Designing a minibinder for a cation efflux protein domain

An isoleucine at the start of a helix marks this site, offering a binder both a hydrophobic side chain and a backbone open to hydrogen bonding. It belongs to the target, a cation efflux protein cytoplasmic domain-containing protein from malvids.

Target sequence: MMDLQESLKESVAHNSNIYVEESDIEAIVHNIFSSKFPQKMVVERITPHLLQGKILLEIEVSMPPDTLIRDAMKVAEAAEKEILKAASNIFQVSLHLRLGRPLP

Starting binder, 89 residues: SAEEEIRELIRSFRDDEVERMTLGEFDAWLDRRLRRIFSDSEPGSPSAREAFKRNLSKRFLIEVFGRSGELEGLADRAVRALRRFLRRR

In silico complex, binder last:
């Protein structure tokens, strides 16, 4: 975890209200999931919807089949919050939990 | 009818047995229940149970397992979503 001062510097330097380009969305989601939720989820699909300069983001994920339903819901909620914090122009994240076998 | 059986299935989600399931157990249990509801009378078509499962989401599961919504309202939404997938647009 970065220390508090380093996080504040990055937030100020980046101006955390700056647009995230559509081409950068997959990298941001991947970075969050790999750093904050290691081995918790596999991203199956990301569908951005552009609405007047803001993004509604739909993400479909799968989780290990031995994950309890209640834990899956907690992880999904935490992931949605982290994505909303990382990008100022994403105004909504809808995370869908795919049931069934993941792709090979 | 399949609609009535889907409503009964949604209401059964509150059973204690379902609450203690993993995702894999729930998926298998749901397959068994949906297989009984949707016979294999339509060869070559996408399975109605796959369409129903694909329509599920974290939000829907929160409403069911969080016990925050009325089950009849959830059943109505599930039946409407299933009808849309079965029409194959």
């Amino acid at each position: 975890m970065m220390d508090l001062q380093e996080s504040l510097k990055e937030s100020v330097a980046h101006n955390s209200n700056i647009y995230v380009e559509e081409s950068d969305i997959e990298a941001i989601v991947h970075n969050i999931f790999s750093s904050k939720f290691p081995q918790k989820m596999v991203v199956e699909r990301i569908t951005p919807h552009l609405l007047q300069g803001k993004i509604l983001l739909e993400i479909e994920v799968s989780m290990p089949p031995d994950t309890l339903i209640r834990d899956a819901m907690k992880v999904a909620e935490a992931a949605e919050k982290e994505i909303l914090k990382a990008a100022s122009n994403i105004f909504q994240v809808s995370l869908h939990l795919r049931l069934g076998r993941p792709l090979p | 009818s399949a609609e009535e059986e889907i409503r009964e299935l949604i209401r059964s989600f509150r059973d204690d047995e379902v609450e203690r399931m993993t995702l894999g157990e729930f998926d298998a249990w749901l397959d068994r229940r949906l297989r009984r509801i949707f016979s294999d009378s339509e060869p070559g078509s996408p399975s109605a149970r796959e369409a129903f499962k694909r329509n599920l989401s974290k939000r829907f599961l929160i409403e069911v397992f969080g016990r925050s919504g009325e089950l009849e309202g959830l059943a109505d939404r599930a039946v409407r979503a299933l009808r849309r997938f079965l029409r194959r647009r």

All structures and outcomes here are computed predictions, plausible but unverified by measurement.

At the start, binder residues 21 to 24, leading into helix 3, hydrogen-bond to the backbone of target P65, T67 and I69. Binder L23, F26, L61 and F65 cover a hydrophobic patch that includes target I69, L97 and L99. Each trial makes swaps in the working design, the best binder so far, and only improvements carry forward.

Trial 1, D27P/R54Y, leaves the modelled interaction about the same. The binder shifts, but proline in helix 3 meets target L99 as aspartate does, and position 54 in helix 4 has no steady partner either way.

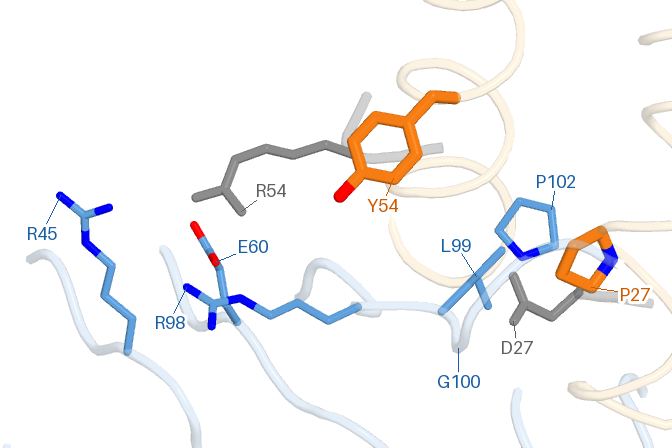
D27P/R54Y near target R98, L99 and G100, with old side chains gray, new ones orange and target residues blue. Only one of the repeated predictions is pictured each time, with dashes for its possible hydrogen bonds; the discussion ignores those that don't recur across predictions.

Trial 2, L23I/E50D/F65R, gives a better predicted binder and becomes the working design. Isoleucine keeps the backbone bonds and lies against target M63, P65, T67 and L97, though it leaves I69 and A72. In helix 4, position 65 moves from target I69 to M73, while position 50 stays out of contact. Binder L61 also reaches target M73, and binder K58 gains a hydrogen bond to target H96. No single swap can take the credit.

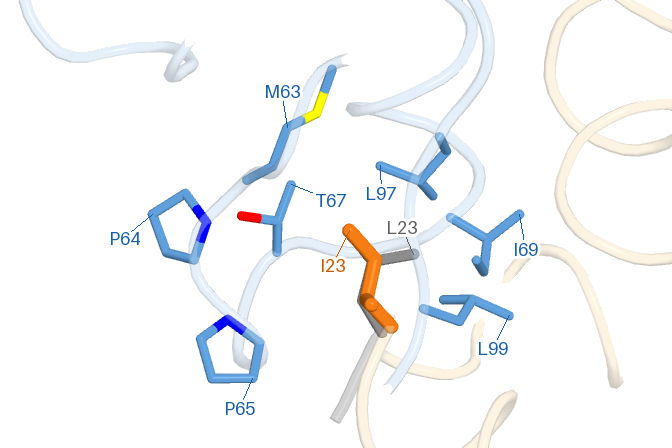
L23I among target M63, P65, T67 and L97.

In trial 3, M21I/I62M/R65E, the modelled interaction gets weaker. Binder I21 adds side-chain contact with target I69, but the binder shifts, its positions 61 and 65 leave target M73, and the bond to target H96 disappears. A loosened helix 4 may outweigh the gain in the loop.

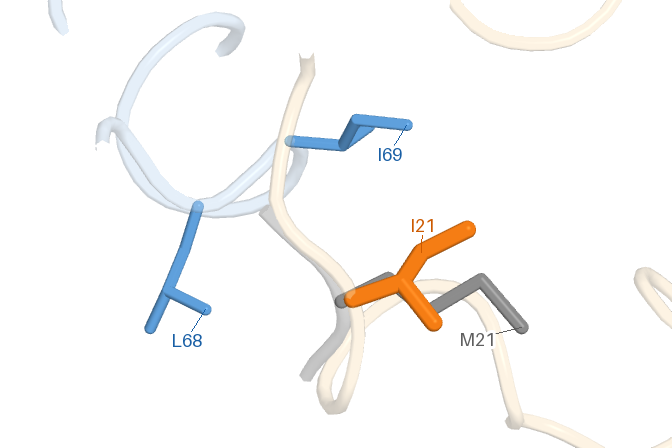
M21I beside target L68 and I69.

Trial 4, R20L/F26M/R54F, yields a poorer predicted binder. The ring of binder F26 spans target I69 and L99, whereas methionine reaches only I69. Position 54 trades target L103 for R98, and the bond to target H96 is lost. New contacts from binder D27 and A51 apparently do not compensate.

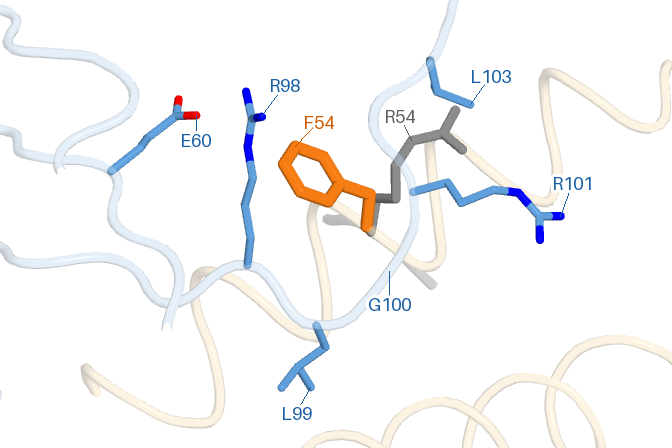
R54F near target R98, L99 and L103.

With I62Y/E63I in trial 5, predicted binding hardly changes. Tyrosine gains a hydrogen bond to target S94, and binder position 63 remains without a partner. An added hydrogen bond need not pay, perhaps because it replaces bonds to water.

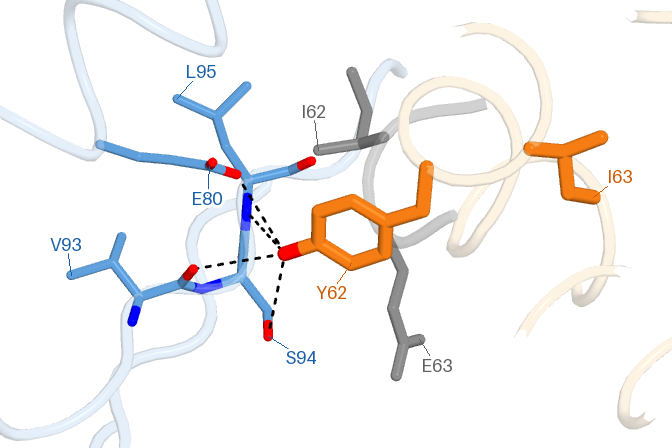
I62Y/E63I near target S94 and L95, with the old binder laid onto the new pose.

Trial 6, R54Q, makes little difference to the modelled interaction. Arginine rests against target L103, while glutamine only grazes target L99, suggesting that the L103 contact is worth little.

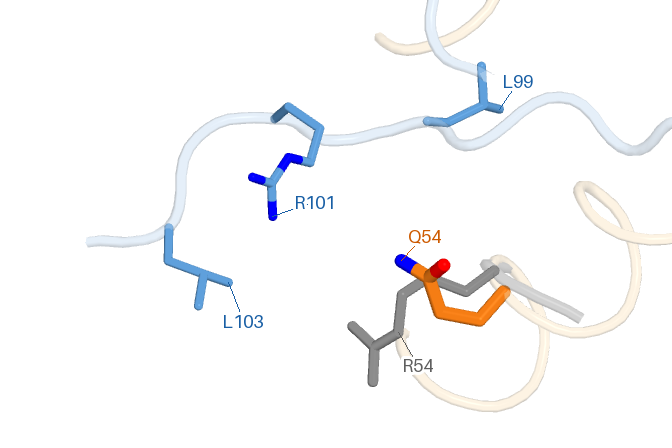
R54Q with target L99, R101 and L103.

Trial 7, V18G/R67Q, produces a poorer predicted binder. Neither position has much contact before or after, although binder K58 loses its bond to target H96. Glycine may destabilize helix 2, but the swapped residues' contacts do not explain the result.

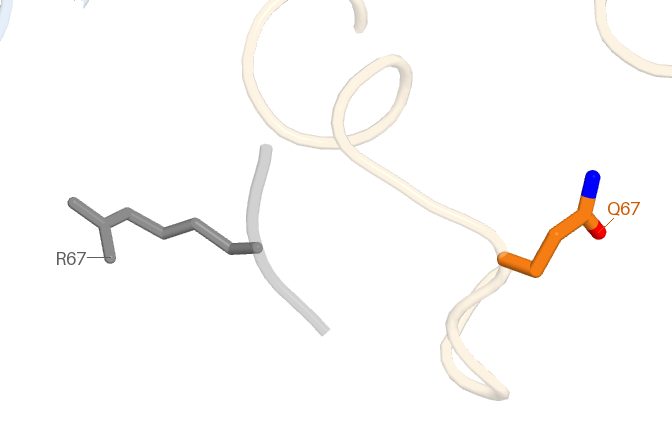
R67Q, with the old binder laid onto the new pose and no target residue close enough to draw.

After R20H/D50N in trial 8, the modelled interaction is much as before. Histidine, like arginine, only brushes target L68 and R70, and position 50 still has no steady partner. Binder D27 picks up target L99 without evident benefit.

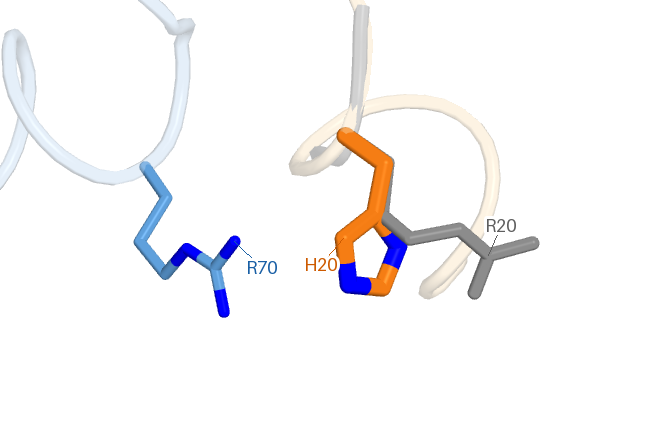
R20H beside target R70.

In trial 9, R20E/F60L, the modelled interaction gets stronger, and both swaps are kept. Glutamate in helix 2 forms a salt bridge with target R70, replacing a like charge with an opposite one. Binder V18 settles against target I69, although the bond to target H96 and binder L61's contact with target M73 are lost. The salt bridge is the likeliest cause, but F60L, which lacks target contact, could act through the fold.

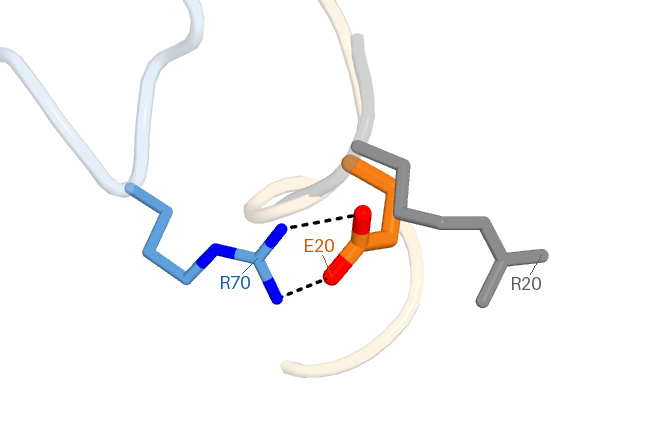
R20E beside target R70.

Trial 10, E20W/F26N, gives a far poorer predicted binder. Tryptophan lies against target L68 and R70 but cannot form the salt bridge. Asparagine keeps target I69 and loses L99, placing a polar group on a hydrophobic patch. Either change could account for much of the drop.

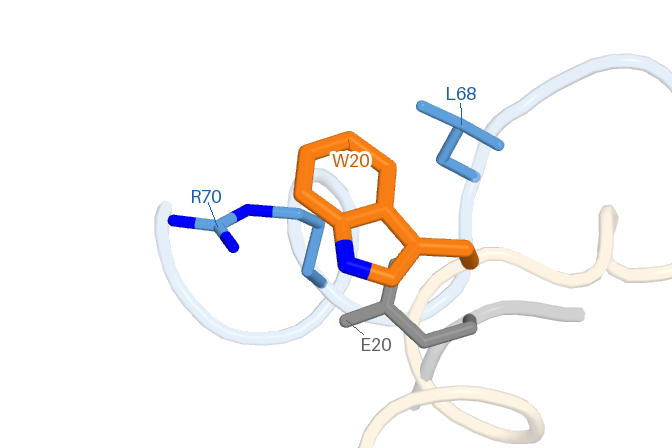
E20W with target L68 and R70.

Trial 11 repeats R54Q, and the result is a better predicted binder that carries forward. By now binder R54 sits close to target R98, positive against positive. Neutral glutamine keeps that contact and hydrogen-bonds to the backbone of target L99, while binder D50 gains a salt bridge with target R98. Binder L61 also moves from target L97 to M73. In trial 6 the arginine lies against target L103 instead, so there is probably no such repulsion to relieve. A swap's value depends on its surroundings.

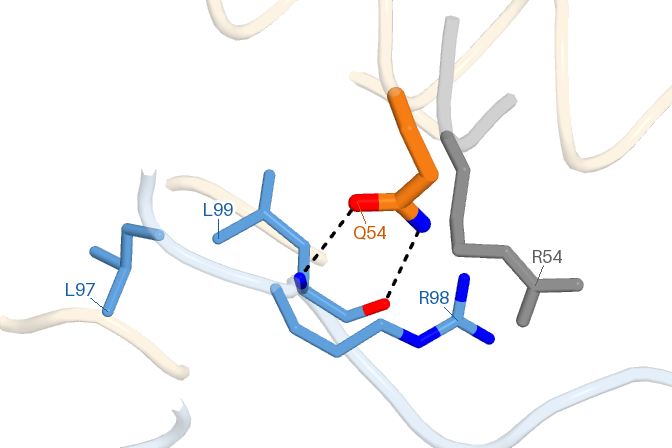
R54Q with target L97, R98 and L99.

With S57D in trial 12, the modelled interaction gets much weaker. Both side chains touch target L99, but aspartate brings a charge to a hydrophobic surface, where shedding water is probably costly. Binder D50 and Q54 lose their hold on target R98, and binder V18 leaves target I69.

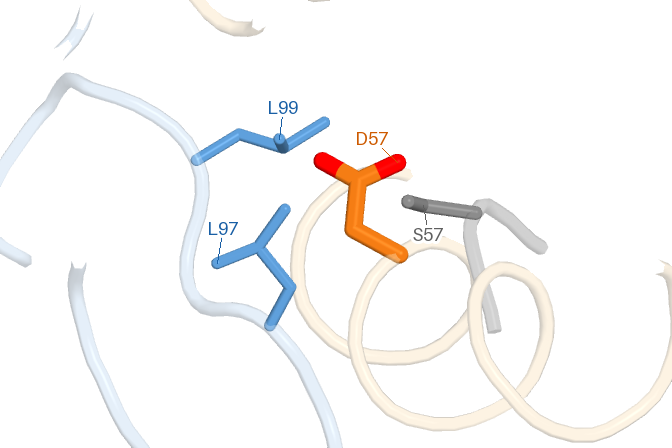
S57D beside target L97 and L99.

Trial 13, I23V/D50L/L61F, makes a poorer predicted binder. The shorter valine keeps the backbone bonds but loses target M63, A72 and L97, and leucine gives up the salt bridge to target R98. Phenylalanine spreads across target A72, M73, A76, H96 and L97, and new hydrogen bonds appear elsewhere, yet these gains seem not to cover the losses.

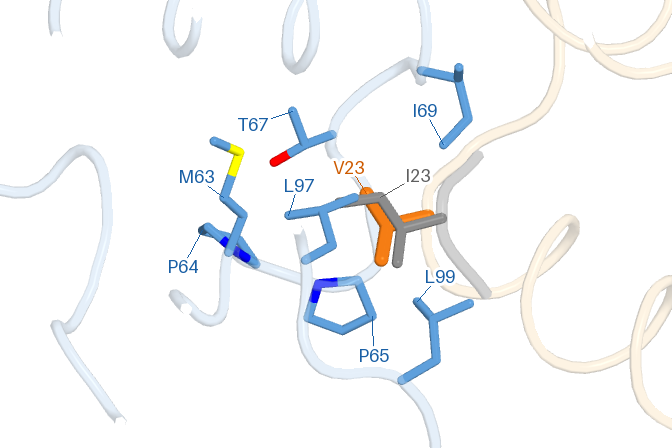
I23V among target M63, P65, T67 and L97.

In trial 14, K53I/Q54Y/R65E, the modelled interaction weakens sharply. The binder shifts, and tyrosine lies along target R101, L103 and P104 without glutamine's backbone bond. Glutamate keeps target M73 but loses E77 and the salt bridge to E80, acidic residues that probably repel it. Binder F26 and S57 also leave target L99, and the bridge to target R98 breaks.

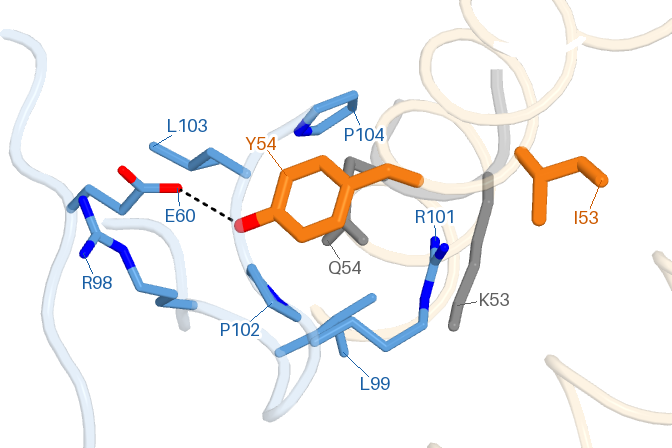
K53I/Q54Y near target R98, L99 and L103, with the old binder laid onto the new pose.

Trial 15, E20D/S57A/R65W, is a poorer predicted binder. Aspartate preserves the bridge to target R70, and alanine still touches target L99. Tryptophan retains target M73 but loses E77 and E80, a plausible cause, though binder V18 also slips off target I69.

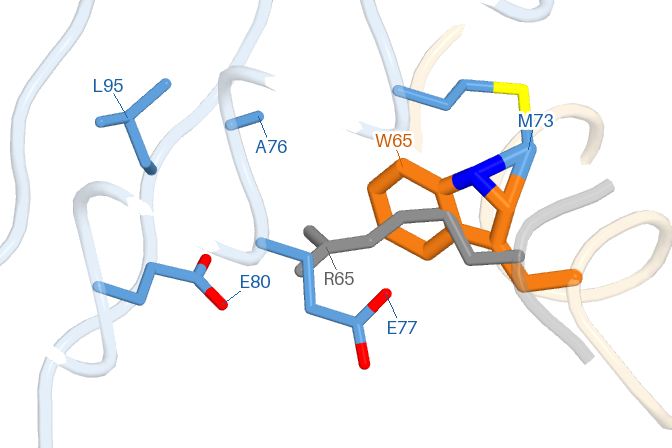
R65W near target M73, E77 and E80.

Trial 16, I62E, leaves predicted binding essentially level. Neither side chain holds a steady target contact, which may be why a charge is tolerated here.

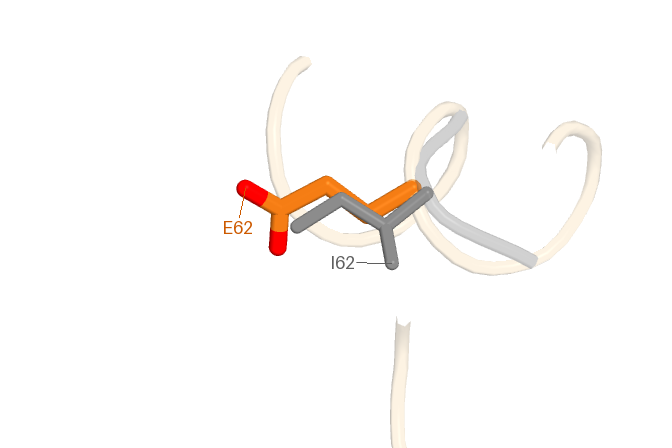
I62E, with no target residue close enough to draw.

With D16A/K58R in trial 17, the modelled interaction stays about the same. Position 16 has no steady partner, and arginine leans on target H96 as lysine does.

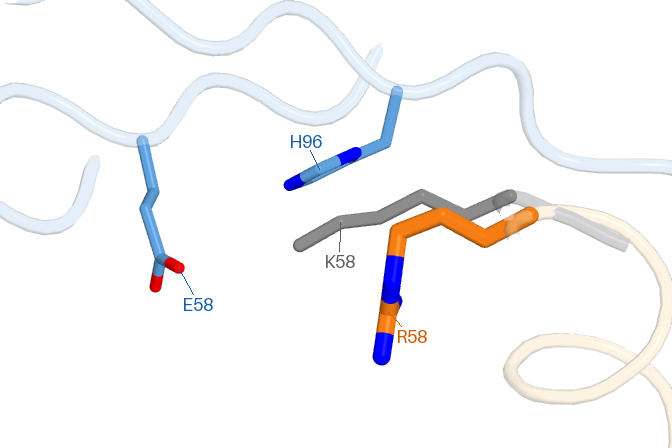
K58R near target E58 and H96.

The best design is the one from trial 11, carrying R20E/L23I/E50D/R54Q/F60L/F65R. It is a far better predicted binder than the start, and its interface is modelled with confidence.

Final sequence: SAEEEIRELIRSFRDDEVEEMTIGEFDAWLDRRLRRIFSDSEPGSPSARDAFKQNLSKRLLIEVRGRSGELEGLADRAVRALRRFLRRR

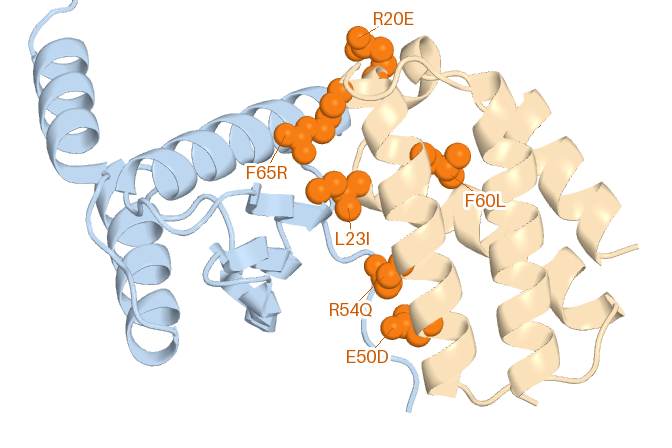
The whole final complex, with the target pale blue, the binder pale orange and side chains that differ from the start as orange spheres.

The predictions favor a binder whose residues 19 and 21 to 24 hydrogen-bond to the target backbone between P65 and R70, with hydrophobic side chains alongside. These are isoleucine at 23 against target M63, A72 and L97, phenylalanine at 26 across target I69 and L99, and leucine at 61 against target I69 and M73. Around this core they favor complementary charges: acids at 20 and 50 for target R70 and R98, and arginines at 65 and 67 for target E80. Beside target L99, they favor glutamine at 54 and a small, uncharged residue at 57.

The clearest thing to avoid is aspartate at binder position 57. Trials with combined swaps also argue, less directly, against smaller or polar side chains at 23 and 26, glutamate or tryptophan at 65, and glycine at 18. Extra contacts at the rim bring no predicted gain when they come at the cost of the core or its salt bridges.